Client: A tryptophan lies among leucines and isoleucines at my site on a putative glutamine amidotransferase from Actinomycetota. What does a nanobody need there?

Here is the target: MTRPRVIIPARFAASASALRYAALVTARALSAAVLRAGAEPLAVHPDSPDDLEQRFGFADGVLLPGGGDLDPGCYGQRILSDTVYDVDAEQDLFDLAVAEWALATGRPLFAVCRGLHVVNVALGGTLEQDMGPGAHRDLVHGITTCEGPMTVSCFHHQRIATLGRGLSPIAFAKDRTIEAVRAVSARGWFLGVQWHPEDTAHTDPAQQRLFAEFAAACQTRSASTLPPSQVAPTWQ

Here is the starting nanobody: QLQLVESGGGLVQAGGSMRLSCAASGSIDNYFMGWHRQAPGKQRELVAAIFNDVTYYDDSVKGRFTISRDNTKNTVYLQMNSLKVEDTAVYYCARHGAFVSPGDYWGQGTQVTVSS

The two are predicted to dock like this:
């Protein structure tokens, strides 16, 4: 059985060990979690949002990773906080286009931390630019889900303010931060999480299961030879 | 297969109140339940969601709408106060997907029309 192929837009990095110049990077824990789940992680160059079907028509699924903050202009705001960091317009354009393309073509889409913000904004939602000190950075904390409480590893200072079209919450933190979303009536599988499941997936079966569910959705698509018939149904 | 049936819609004057009900054919325990609406020519949007004691409201309805549930009757309610013409829509009840069970279940919808 051929492993489903998962594209992961790489992150721009100013430096990397043993390289003389700027680099494209993907978190090792993230790639490892995808591989443990039985999918093939393929880091891809996050340049030019054009011709995504030509470049990535082979992809059985898409994983949008964490990273720096989106430019608030992407959701119709000025920068209102000096804590907005690591904005890269090229990264933003590419990630938004990939999110829209994955949703429109019904490709399984797993969005992590910044990745959740990208999908939310692509669907017309907004972000809170700064949550304030401390609560969700370098922190392991509990969240409430319909499957019971879950312990998660957080590193973020922004959160969803207004949900994008067709998104529904499925988990909350104690302070009512939206921690996970699904897409209602989506053409394909979608999960967005605000935390970093890759941080603990190697020892926590609940976190690795999220990657396993994603990989299973990718495998189902890979077994089908039918292309998406058209743009995903309206988000009724 | 879970079935959801909405009731309570109809015509109401602006400023008025209305209560929608959603009866489920099976348990709604431990699921996020939601009310969504679709105005003519618009995409369906989440209005309110509830899980146990945790609620979410779209900004357009905060302070006017209240979602609640009665697990003994497998029923979810939407109390709508201070209704506006822009609240006119078909209102749908949903059981949202979860991590393990990702599929959504939808009712047939109930029309709410707010006249000026």
């Amino acid at each position: 059985m051929t492993r489903p192929r998962v594209i992961i837009p790489a992150r721009f990095a100013a430096s990397a060990s043993a390289l003389r110049y700027a680099a494209l990077v993907t978190a090792r824990a993230l790639s490892a979690a995808v591989l443990r789940a039985g999918a093939e992680p393929l880091a891809v160059h996050p340049d030019s949002p054009d011709d995504l079907e030509q470049r990535f028509g082979f992809a059985d699924g898409v994983l949008l990773p964490g990273g720096g903050d989106l430019d608030p202009g992407c959701y119709g705001q000025r920068i209102l906080s000096d804590t907005v960091y690591d904005v890269d317009a090229e990264q933003d354009l590419f990630d938004l286009a990939v999110a829209e393309w994955a949703l429109a073509t019904g490709r399984p889409l797993f969005a992590v931390c910044r990745g959740l913000h990208v999908v939310n904004v692509a669907l017309g939602g907004t972000l809170e630019q700064d949550m304030g000190p401390g609560a969700h950075r370098d922190l392991v904390h509990g969240i409430t889900t319909c499957e019971g409480p879950m312990t998660v590893s957080c590193f973020h200072h922004q959160r969803i303010a207004t949900l994008g079209r067709g998104l529904s919450p499925i988990a909350f933190a104690k302070d009512r931060t939206i921690e996970a979303v699904r897409a209602v009536s989506a053409r394909g599988w979608f999960l967005g999480v605000q935390w970093h499941p890759e941080d603990t997936a190697h020892t926590d079966p609940a976190q690795q299961r999220l990657f396993a569910e994603f990989a299973a959705a990718c495998q189902t698509r890979s077994a089908s030879t039918l292309p998406p018939s058209q743009v995903a149904p309206t988000w009724q | 297969q879970l079935q959801l049936v909405e009731s309570g819609g109809g015509l109401v004057q602006a400023g008025g109140s209305m209560r929608l009900s959603c009866a489920a054919s099976g348990s709604i325990d431990n699921y996020f339940m939601g009310w969504h609406r679709q105005a003519p020519g618009k995409q369906r949007e989440l209005v309110a969601a509830i899980f146990n004691d945790v609620t979410y409201y779209d900004d357009s309805v905060k302070g006017r709408f209240t979602i609640s549930r009665d697990n003994t009757k497998n029923t979810v309610y939407l109390q709508m106060n201070s209704l506006k013409v822009e609240d006119t829509a078909v209102y749908y009840c949903a059981r949202h997907g979860a991590f393990v069970s990702p599929g959504d279940y939808w009712g047939q919808g109930t029309q709410v029309t707010v006249s000026s």

Consultant: Every structure and binding outcome here is computed, with nothing measured. Numbering runs sequentially along each chain, not by an antibody scheme. That tryptophan, target Trp195, meets Phe99 in the binder's CDR3 loop, while CDR1, CDR2 and some framework residues cover the surface nearby. Each round is compared with the parent sequence, the best design up to that point.

Client: What does H96Y do in CDR3?

Consultant: Predicted affinity is much lower. Binder His96 rests against target Ser168, whereas the tyrosine variant has no reliable placement on the target. The larger ring may not fit, and histidine stays.

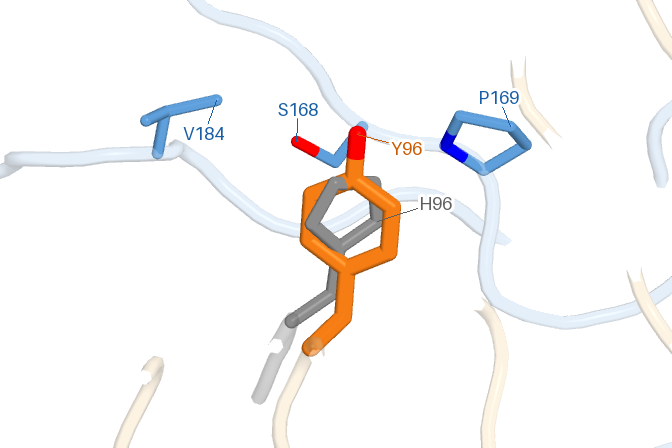
H96Y near target Ser168, Pro169 and Val184, with the old side chain gray, the new one orange and target residues blue. The close-ups each come from a single predicted structure, whose polar contacts are dashed; the text goes by what most predictions agree on, which may be fewer bonds.

Client: And F99N, in the same loop?

Consultant: It is predicted to impair binding. Binder Phe99 nestles among target Ile170, Ala180, Leu191, Trp195 and Leu210, with backbone hydrogen bonds to Glu147 and Arg182. With asparagine, the binding mode becomes uncertain. A small polar amide probably cannot fill that greasy pocket, so the change is dropped.

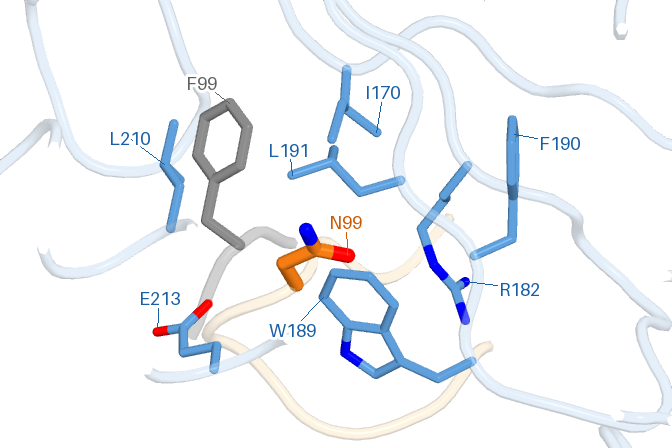
F99N with target residues including Ile170, Arg182, Leu191 and Leu210.

Client: What about A98S, next door?

Consultant: Predicted affinity is higher. Binder Ala98 offers just a backbone hydrogen bond to target Arg182. Serine keeps it, touches target Cys146 and hydrogen-bonds to Glu147. A small hydroxyl suits a nearby carboxylate, which plausibly explains the gain. A98S enters the parent sequence.

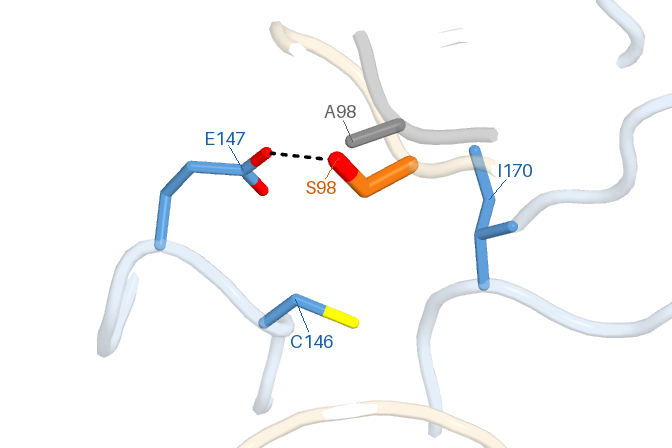
A98S beside target Cys146, Glu147 and Ile170.

Client: How does F32N fare in CDR1?

Consultant: It is predicted to impair binding severely. Binder Phe32 lies across target Cys146 and the strand from Pro169 to Phe172. Asparagine trades that coverage for a hydrogen bond to the Pro169 backbone, apparently a poor exchange on a nonpolar surface. It is not kept.

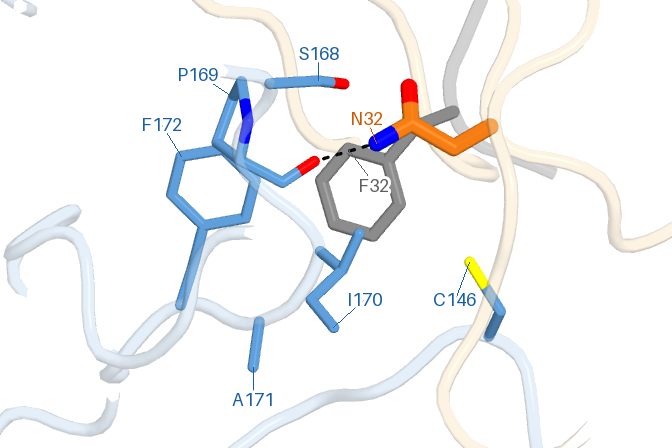
F32N beside target Cys146 and the stretch from Ser168 to Phe172.

Client: And N30D, also in CDR1?

Consultant: Predicted affinity is essentially unchanged. Asparagine and aspartate both only graze target Cys146, so the added charge seems to matter little. A hydrogen bond appears between binder Thr55 and target Arg176 without evident benefit, and Asn30 stays.

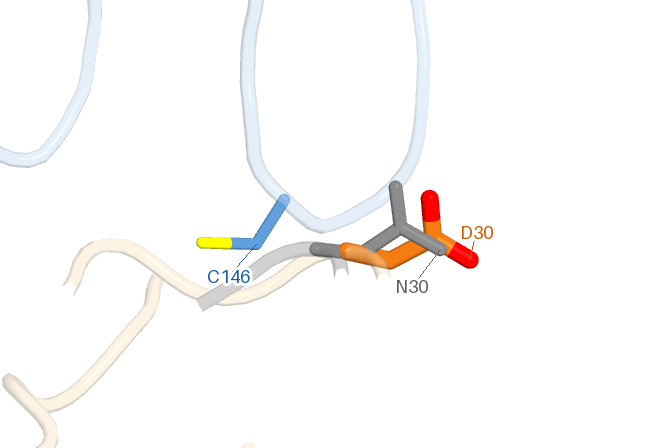
N30D next to target Cys146.

Client: Back in CDR3, what comes of S98M?

Consultant: Much lower predicted affinity. Binder Ser98 sits against target Cys146 and bonds to Glu147 and Arg182, but the methionine variant yields no trustworthy complex. Its side chain cannot donate serine's hydrogen bond and is probably too long for the space. Serine remains.

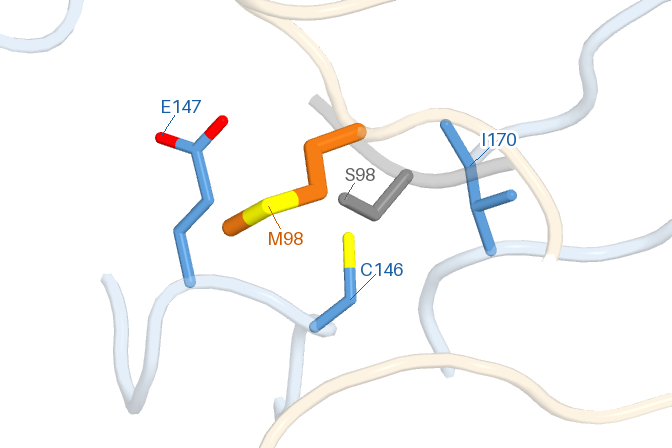
S98M among target Cys146, Glu147 and Ile170.

Client: What about A49K in CDR2?

Consultant: That is predicted to impair binding greatly. Binder Ala49 puts its methyl group against target Pro169. The lysine variant cannot be placed with confidence, so I can only infer that a long, charged chain suits this close nonpolar contact poorly. The parent sequence stands.

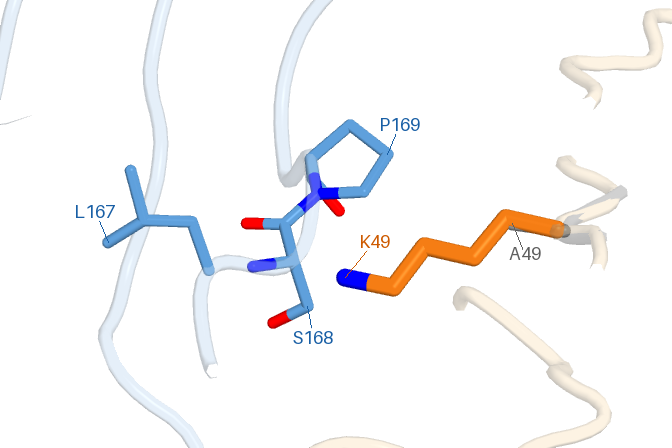
A49K overlaid on the parent sequence's pose, near target Leu167, Ser168 and Pro169.

Client: How does H96K do in CDR3?

Consultant: Predicted affinity is far lower. Where binder His96 meets target Ser168, lysine leaves no dependable arrangement to inspect. Together with the tyrosine round, this suggests that histidine's compact shape or particular hydrogen-bonding geometry matters. It stays.

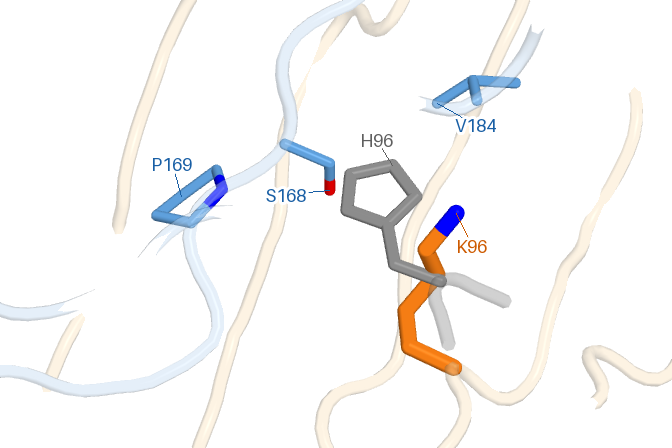
H96K near target Ser168, Pro169 and Val184.

Client: And Y31F in CDR1?

Consultant: Predicted binding holds about level. Either ring merely brushes target Cys146, so the hydroxyl appears to contribute little. The parent sequence keeps Tyr31.

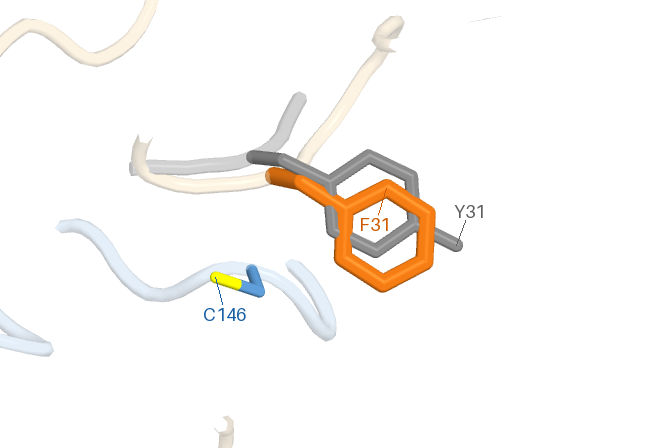
Y31F next to target Cys146.

Client: What happens with V100Q in CDR3?

Consultant: It is predicted to improve binding. Valine and glutamine both lean on target Glu147 and make a backbone hydrogen bond to it, while binder Phe99 loses its packing against that glutamate. These contacts do not explain the gain, though a polar amide may suit the charged surroundings better. V100Q is carried forward with A98S.

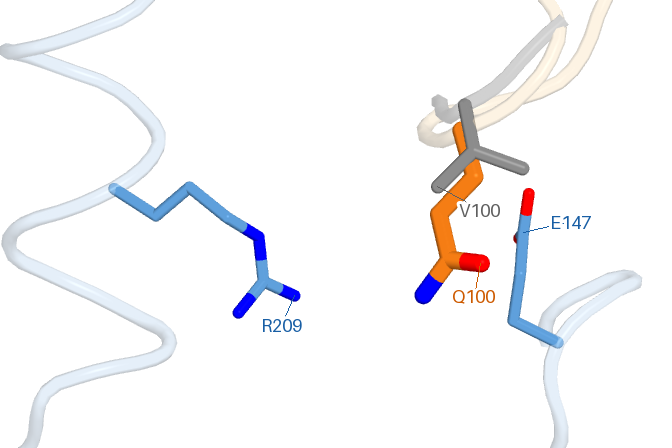
V100Q with target Glu147 and Arg209.

Client: What does F51R do in CDR2?

Consultant: Predicted affinity is sharply lower. Binder Phe51 covers target Thr144 and Cys146. Arginine still touches Cys146 and bonds to the Thr145 backbone, but gives up Thr144. The new bond seemingly cannot replace a flat, uncharged ring, so phenylalanine remains.

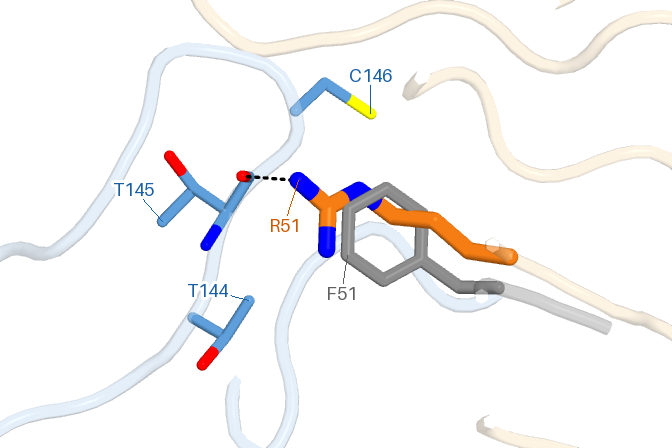
F51R along target Thr144, Thr145 and Cys146.

Client: And Y56L, in that same loop?

Consultant: This change is predicted to impair binding. Binder Tyr56 presses against target Leu163 and Ile178 and hydrogen-bonds to the Leu163 backbone. Leucine keeps Ile178 and picks up Pro169 but loses Leu163 entirely. Nonpolar bulk alone seems insufficient, and tyrosine stays.

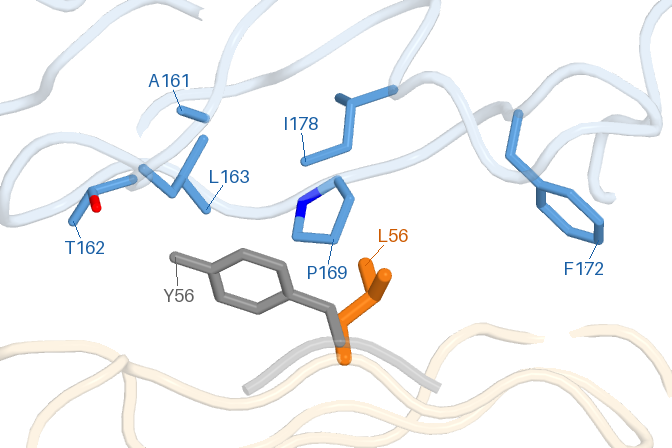
Y56L with target residues including Leu163, Pro169 and Ile178.

Client: What does F32N do now that the parent sequence carries Gln100?

Consultant: Again, predicted affinity is much lower. The ring's broad contact gives way to the same bond with the target Pro169 backbone. Binder Phe51 gains target Phe172 and binder His96 bonds to Ser168, but the binder's Ala49 and Asp104 lose contacts and its Tyr56 loses the bond to target Leu163. The change is set aside.

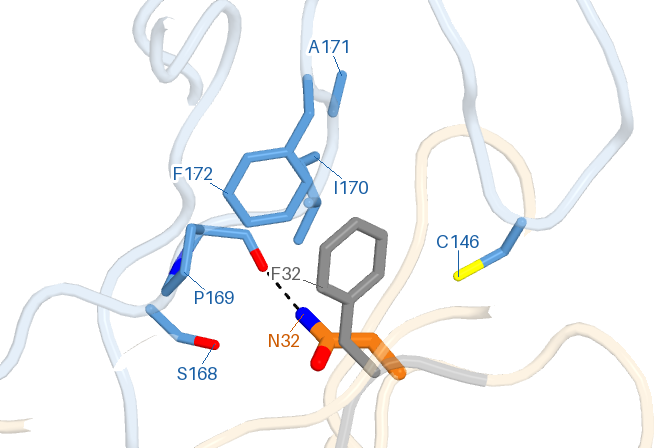
F32N with target Cys146 and Ser168 through Phe172.

Client: How about S98Y in CDR3?

Consultant: Binding is predicted to be badly impaired. Binder Ser98 touches target Cys146 and bonds to Glu147, while the tyrosine variant finds no convincing fit. Tyrosine has a hydroxyl too, so size is the likely problem, as with methionine. Serine is retained.

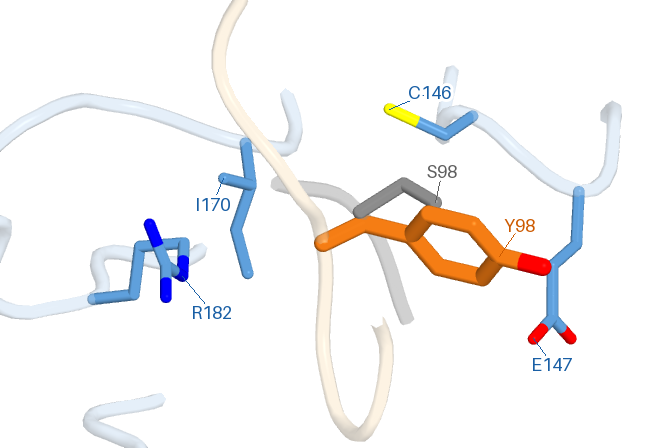
S98Y among target Cys146, Glu147, Ile170 and Arg182.

Client: And Y56A in CDR2?

Consultant: Predicted affinity is far lower. Alanine touches target Phe172 but loses tyrosine's hold on Leu163 and Ile178. Other contacts shift too: binder Leu46 reaches target Leu163, while binder Phe32 leaves Pro169 and binder Asp59 loses its bond to Thr162. Given leucine's milder setback, both bulk and hydrogen bonding probably count here. Tyr56 stays.

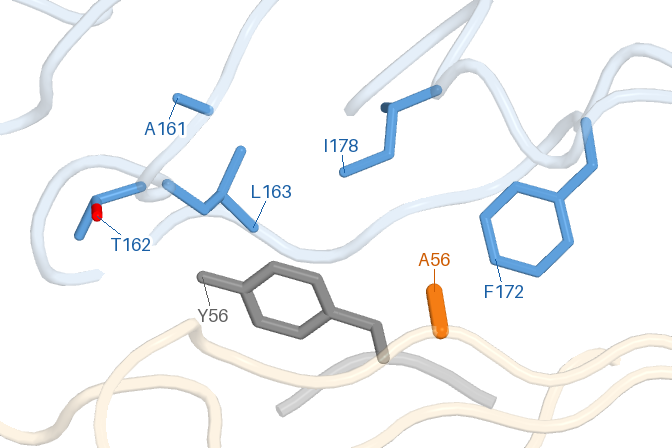
Y56A with target residues including Leu163, Phe172 and Ile178.

Client: What about F32V in CDR1?

Consultant: Predicted affinity is much higher. Valine keeps target Pro169, Ile170 and Phe172 while releasing Cys146 and Ala171. Binder Asn30 now settles against target Thr144 and Cys146, forming a backbone-to-backbone hydrogen bond with the latter, although the binder's His36, Ala49 and Phe51 shed contacts. A smaller side chain may let CDR1 sit closer, and the asparagine rounds suggest it must also be nonpolar. F32V joins the parent sequence.

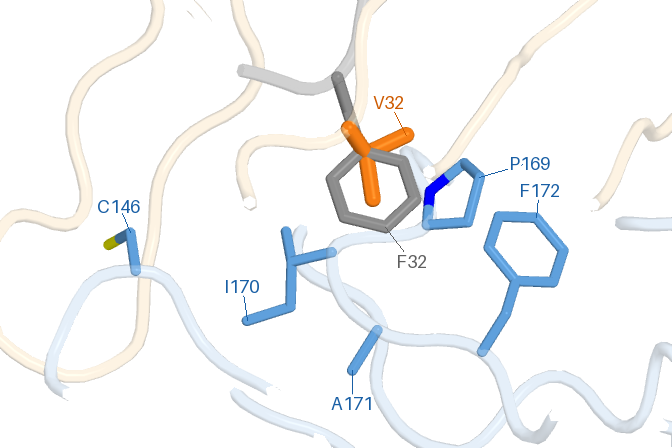
F32V beside target Cys146 and Pro169 through Phe172.

Client: Which design ranks highest overall?

Consultant: The one carrying F32V, A98S and V100Q. Its predicted affinity is much higher than the starting nanobody's, and its interface is modelled with confidence.

Its sequence is: QLQLVESGGGLVQAGGSMRLSCAASGSIDNYVMGWHRQAPGKQRELVAAIFNDVTYYDDSVKGRFTISRDNTKNTVYLQMNSLKVEDTAVYYCARHGSFQSPGDYWGQGTQVTVSS

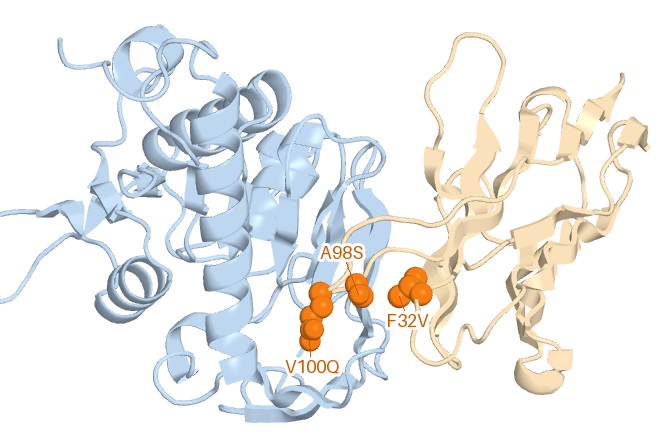
The whole final complex, with the target pale blue, the binder pale orange and side chains that differ from the start as orange spheres.

Client: So what does this target want from a binder?

Consultant: In CDR3, the predictions favor a large nonpolar side chain, Phe99, in the target's pocket around Leu191, Trp195 and Leu210. Around it they favor His96 by target Ser168, a small hydrogen-bond donor at position 98 facing target Glu147, and glutamine over valine at 100.

In CDR1, they favor a compact nonpolar residue at 32 against target Pro169, Ile170 and Phe172. Conservative changes at 30 and 31 look neutral, though they are only assessed alongside Phe32. In CDR2, the preference is for aromatics: Phe51 against target Thr144, and Tyr56 reaching the target's Leu163 backbone while covering Ile178.

The predictions argue against bulk at binder position 98, lysine at 49, tyrosine or lysine at 96, and trimming Tyr56. They also disfavor asparagine at 32 or 99 and arginine at 51. At 32 and 51, even a new hydrogen bond does not appear to repay the lost nonpolar contact.